Researcher: A lysine on one of the target's strands sits where the binder's sheet and helix both reach it. The target is a bacterial response regulator, and the design is a 93-residue minibinder.

Target: MTMEETDQLSKALVIDSNPDDRGLLEEILHEYGYQVKGVEEIHEAAPLIKAEDFSLIISEFEFPTSDKIEILDLTRHLGSKAKVVLIAPHMRVETYIKALARGAFDCIDKSLEKSALREIIGATGKSIPVRKGLRISV

Starting binder: SKKEEIIRQIISLLEEGAKKHYVPLMLDDGELYVWVFDRPPYVYGGDVIFIESDEDLEEAAEMLSEMSEEVLEELLEELEELFEEIEEEEANQ

How do the two fit together?

Modeller: All structures and outcomes here are computed, and none is measured. That lysine, target K132, pairs with binder E85 and E89. The binder's second strand runs alongside target K132 to V138, while binder W35 and its neighbours cover the target helix around I97. Each step mutates the parent sequence, meaning the best binder so far.

Researcher: What do L32M, in the second strand, and E90R, in the third helix, do?

Modeller: Predicted binding is about unchanged, so the parent stays. Methionine keeps leucine's backbone hydrogen bond to target I136, and neither residue at 90 steadily touches the target.

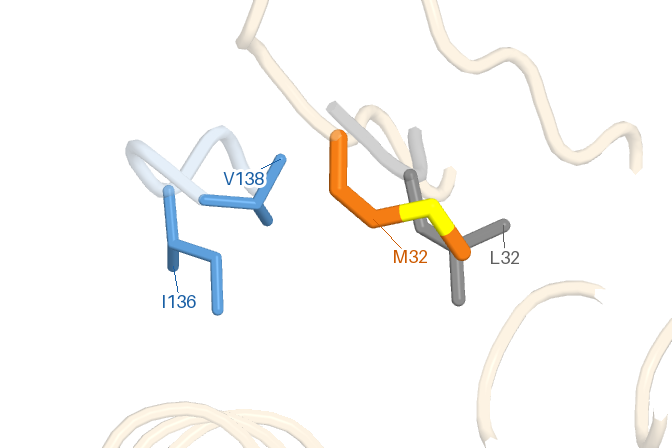
Binder L32M beside target I136 and V138, with the old side chain gray, the new one orange and target residues blue. Here and below, any dashes link polar atoms that lie close in one sampled model; the text goes by what most predictions agree on, which may be fewer bonds.

Researcher: And M26L, in the first strand, with L82E, in the third helix?

Modeller: The prediction hardly moves, and neither is kept. Leucine meets target E94 and I97 as methionine does. E82 loses target G133 but stays against K132, whose positive charge may accommodate it.

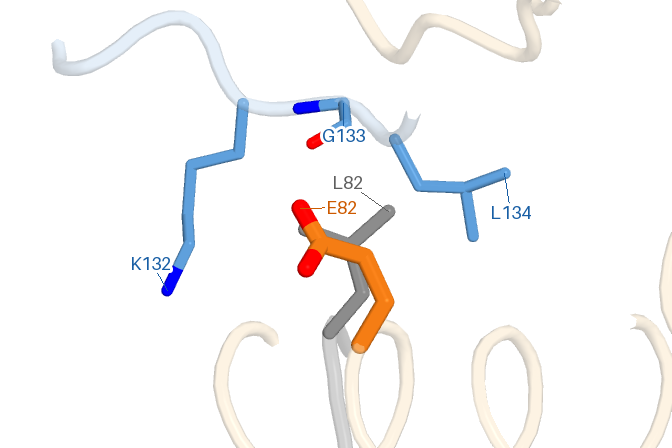
Binder L82E with target K132, G133 and L134.

Researcher: What about E31A, in the second strand, with the loop mutation Y42F?

Modeller: This pair comes out behind in the prediction and is dropped. Alanine still touches target R135 but loses glutamate's hydrogen bonds to S137. F42 keeps target I120 and loses L112. Either loss could matter.

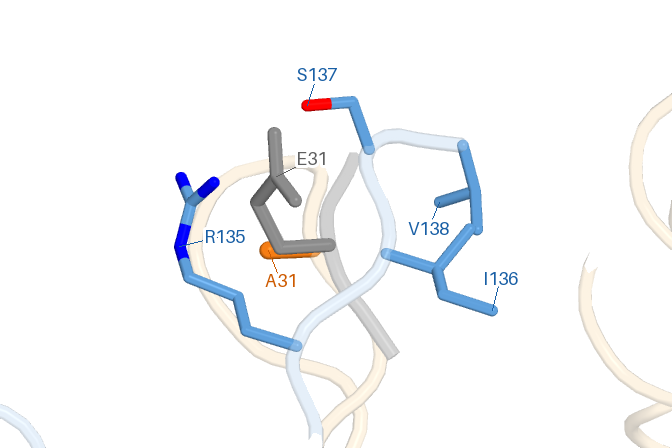
Binder E31A near target R135 to V138.

Researcher: How does M26F fare with M67L, in a loop?

Modeller: Predicted binding is improved, giving a new parent sequence. F26 still lies against target E94 and I97, and L67 against V138. Binder L27 now reaches V138 too, and binder E31 gains a salt bridge to target R135. The ring may cover I97 better, but neither mutation is isolated.

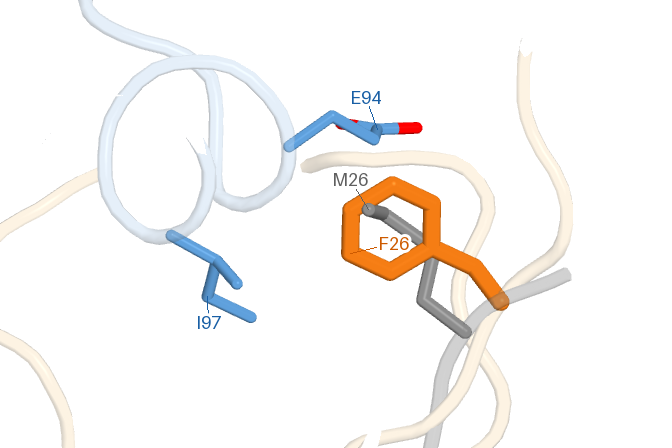
Binder M26F against target E94 and I97.

Researcher: Take Y33M, in the second strand, and E89H, in the third helix.

Modeller: The variant is far less likely to bind, by the model, and is discarded. Methionine retains target I97 and R135 but loses tyrosine's contact with K98, and binder W35 leaves target A101. Histidine gives up the salt bridge to target K132 and only grazes V130. Both lost coverage and lost charge pairing plausibly contribute.

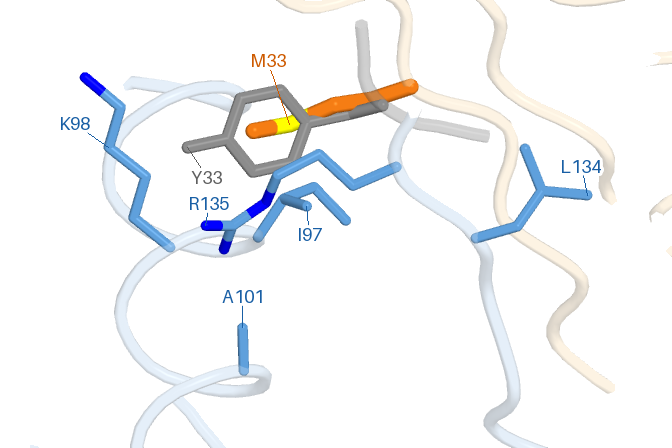
Binder Y33M among target I97, K98, A101, L134 and R135.

Researcher: What follows from D28E, in the first strand, and D38S, just past the second?

Modeller: They come out ahead in the prediction, and both join the parent sequence. The longer E28 preserves the salt bridge to target K98. Serine loses aspartate's contact with target P129 but keeps its hydrogen bonds to V130, which binder V36 and E90 now also touch. A closer fit there may explain the gain.

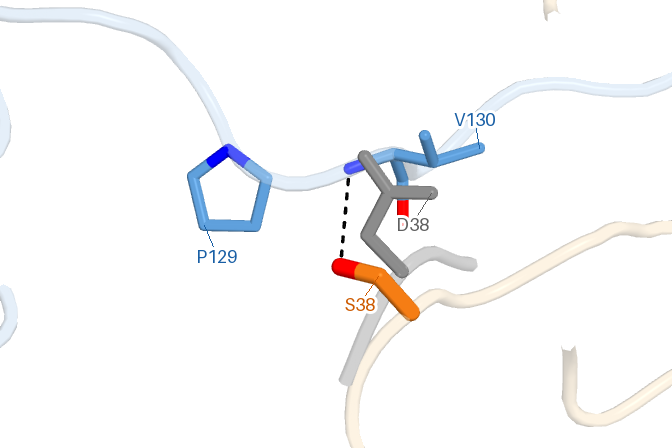
Binder D38S beside target P129 and V130.

Researcher: And the strand mutations F26K and Y33W?

Modeller: Predicted binding is sharply reduced, so the parent stands. The model cannot place this binder reliably, leaving no new contacts to read. Both original rings rest on target I97, where a charge or a bulkier ring may fit poorly.

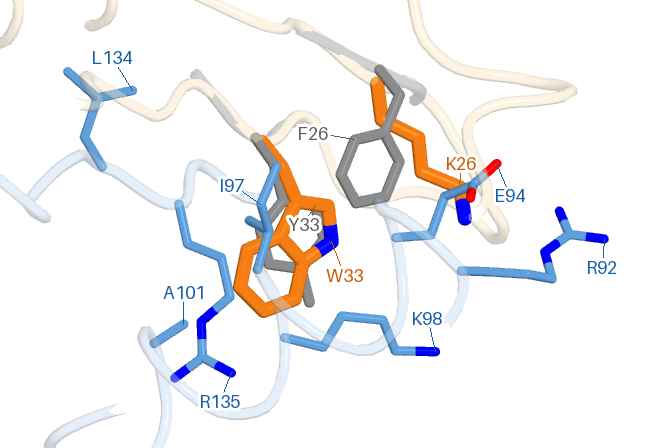
Binder F26K and Y33W overlaid on the parent's pose, near target E94, I97, K98 and R135.

Researcher: What of L32Q with E78Y, in the third helix?

Modeller: These fall far behind in the prediction, with no dependable pose, and are dropped. In the parent, E78 only brushes target L134 and I136, and L32 bonds to I136 through its backbone. Glutamine could make that bond too, so perhaps a hydrophobic side chain at 32 supports the binder's own fold.

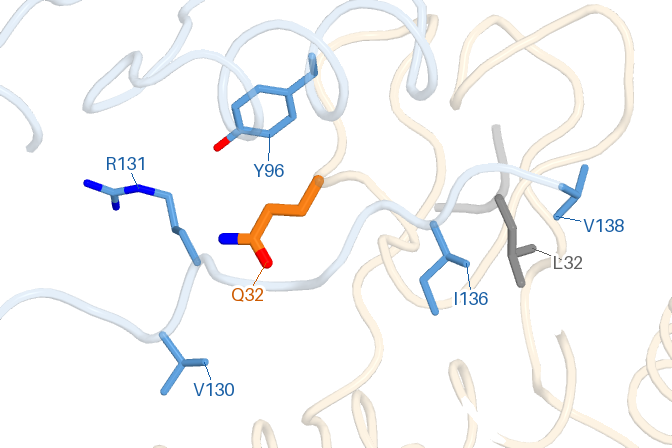
Binder L32Q overlaid on the parent's pose, with target residues including I136 and V138.

Researcher: How about E31S and W35I, both in the second strand?

Modeller: By the model, binding is much less likely, and neither stays. Tryptophan spans the target's helix and strand, touching I97, L100, A101 and K132 to L134. Isoleucine reaches only I97 and G133, and binder P24 and Y33 lose I97. Serine hydrogen-bonds to target R135 instead of S137. The missing ring is the likelier cause, though it is not isolated.

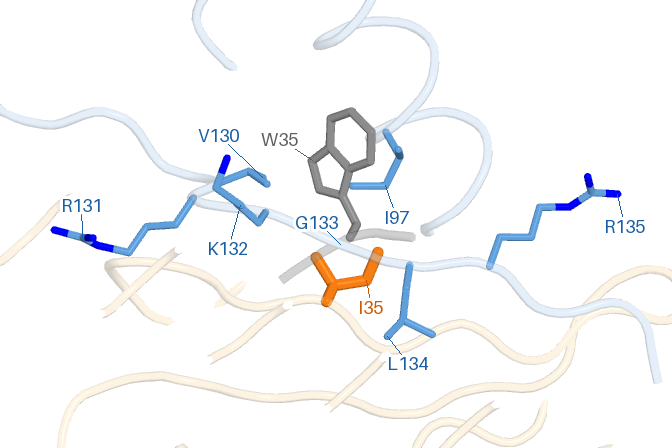
Binder W35I with target I97 and V130 to R135.

Researcher: What happens with F26M and the loop mutation R39G?

Modeller: Predicted binding is reduced, so F26 and R39 remain. Methionine touches the same target residues as the ring, E94 and I97. Glycine loses arginine's salt bridge to target E119 and its contact with P129, and may loosen the loop.

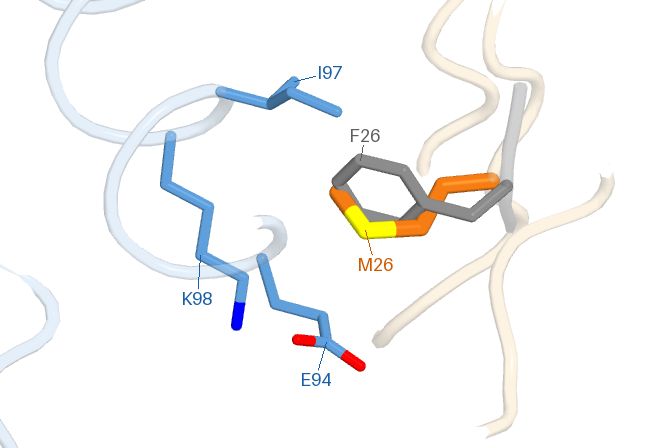
Binder F26M near target E94, I97 and K98.

Researcher: And the strand neighbours E31M and L32E?

Modeller: The model puts them far behind, without a trustworthy pose, and they are discarded. Methionine cannot make glutamate's side-chain hydrogen bonds to target S137. Position 32, opposite target I136, again turns polar, which fits the idea that it needs a hydrophobic residue.

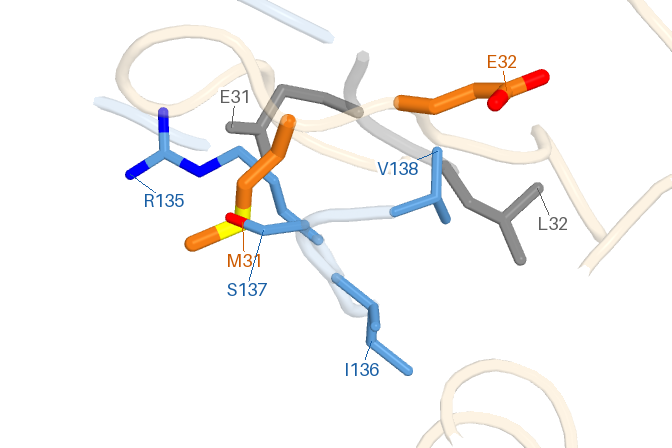
Binder E31M and L32E overlaid on the parent's pose, beside target R135 to V138.

Researcher: What do L82R and I86V do in the third helix?

Modeller: They make binding less likely, by the model, and are not kept. Both retain their target neighbours, and arginine adds a hydrogen bond to the backbone of target G133. However, binder E85 loses its salt bridge to target K132, perhaps because the new positive charge competes with that lysine.

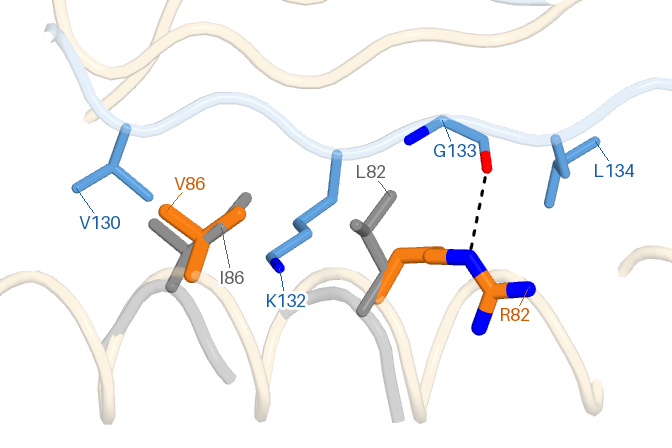
Binder L82R and I86V with target V130 and K132 to L134.

Researcher: How about L27F, in the first strand, with E78R?

Modeller: The prediction is about level, and the parent stays. Phenylalanine touches target V138 as leucine does. Arginine lies more fully against target L134 and I136 and bonds to the R135 backbone, while binder E31 trades a hydrogen bond to S137 for a salt bridge to R135.

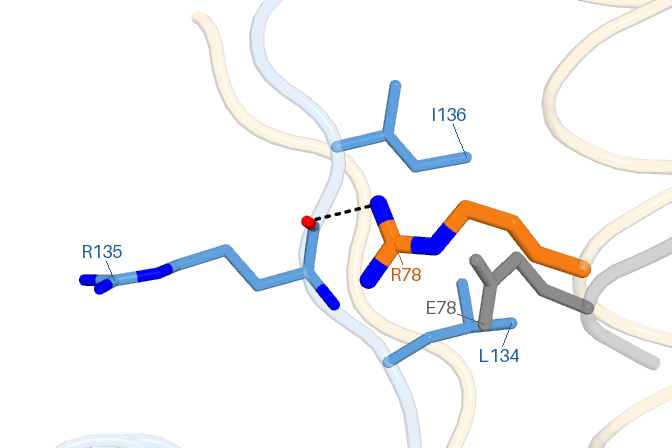
Binder E78R along target L134, R135 and I136.

Researcher: And P24A, in the first strand, with L75Y, in the third helix?

Modeller: That variant comes out behind in the prediction and is set aside. Alanine scarcely reaches target I97, which proline rests against. Tyrosine keeps target I136 and adds L134, so the cost may lie in uncovering I97 or in crowding by the larger ring.

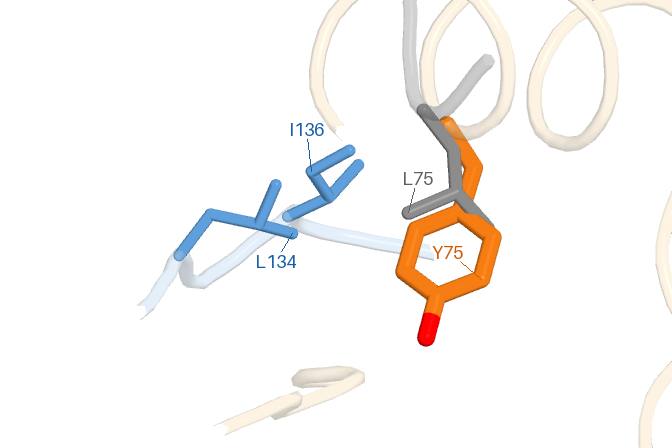
Binder L75Y beside target L134 and I136.

Researcher: What about V48A, in a loop, and F83L, in the third helix?

Modeller: Binding becomes more likely, by the model, and this is the new parent sequence. Valine leans on target V93 and E94, whereas alanine makes a backbone hydrogen bond to E94. Binder E28 and D29 gain salt bridges to target R92 and K98, respectively. Neither residue at 83 steadily contacts the target, so any effect there is probably indirect.

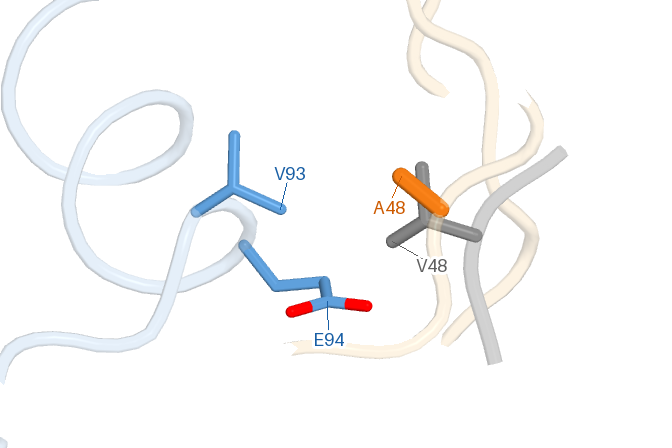
Binder V48A near target V93 and E94.

Researcher: How do the helix mutations E78K and L82D fare?

Modeller: Predicted binding is reduced, and both are dropped. Lysine touches target L134 as glutamate does. Aspartate keeps target K132 and L134 but loses G133, and binder L79 leaves L134. Glutamate is tolerated at 82 in an earlier pairing, so aspartate's shortness or poor fit to helices may matter more than its charge.

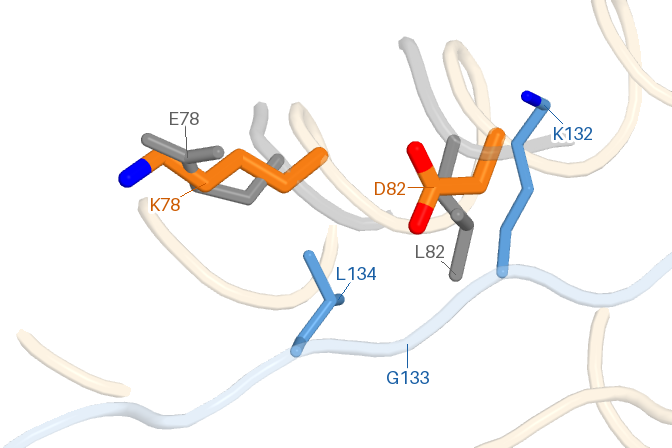
Binder E78K and L82D with target K132 to L134.

Researcher: And F50Y, in a loop, with E74Q, in the third helix?

Modeller: Predicted binding holds about steady, leaving the parent in place. Tyrosine's contact with target V93 is fainter than phenylalanine's. Glutamine still meets target I136, suggesting that the charge at 74 matters little.

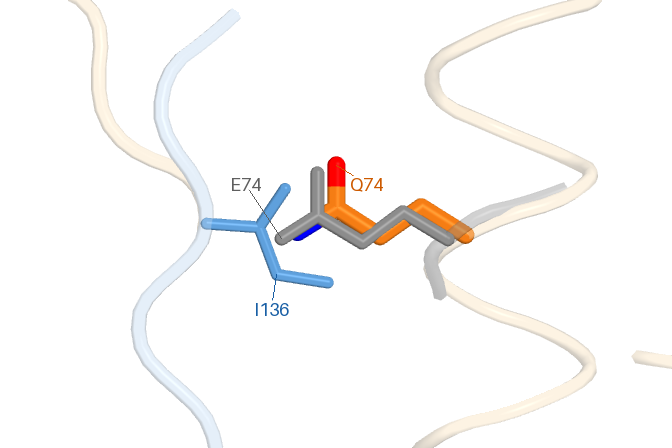
Binder E74Q beside target I136.

Researcher: What about the loop mutation Y44K with L75T?

Modeller: The model sees little difference, so neither is carried forward. Lysine loses tyrosine's contact with target L112, and threonine keeps leucine's with I136. Binder V34 and E78 gain contacts on the target strand, which may compensate.

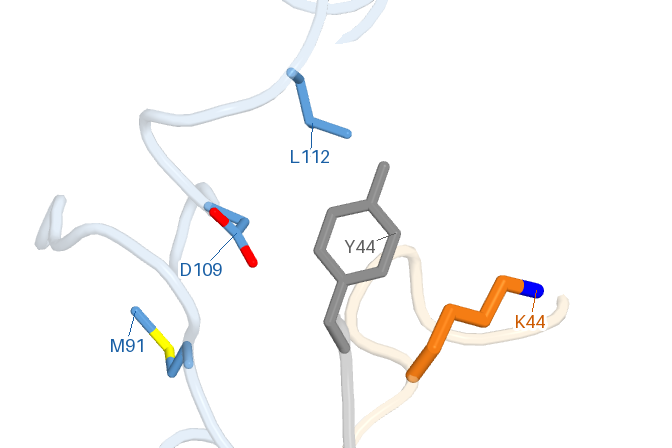
Binder Y44K near target M91, D109 and L112.

Researcher: Which design is best overall?

Modeller: The one carrying M26F, D28E, D38S, V48A, M67L and F83L. It comes out far ahead of the start in the prediction, with a confidently modelled interface.

Final binder: SKKEEIIRQIISLLEEGAKKHYVPLFLEDGELYVWVFSRPPYVYGGDAIFIESDEDLEEAAEMLSELSEEVLEELLEELEELLEEIEEEEANQ

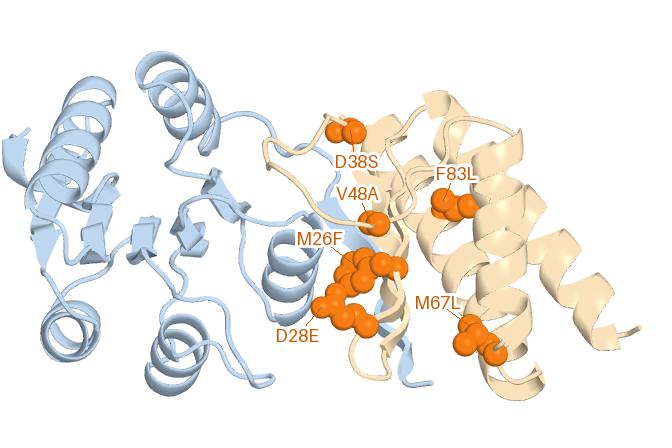
The final complex, with the target pale blue, the binder pale orange and side chains that differ from the start as orange spheres.

Researcher: So what does this target want from a binder?

Modeller: The predictions favor a strand whose backbone pairs with target V130 to V138, with a hydrophobic residue at binder 32 and glutamate at 31. Around target I97 they favor binder P24 and the aromatic rings of F26, Y33 and W35. They also favor acids at binder 28 and 29 facing target R92 and K98, and at 85 and 89 facing K132. Small residues suit binder 38 and 48, while 44, 50 and 74 appear tolerant.

Since mutations come in pairs, individual effects remain inferences. The predictions argue against a polar residue at binder 32, shrinking W35, replacing Y33, lysine at 26, glycine at 39, and arginine or aspartate at 82.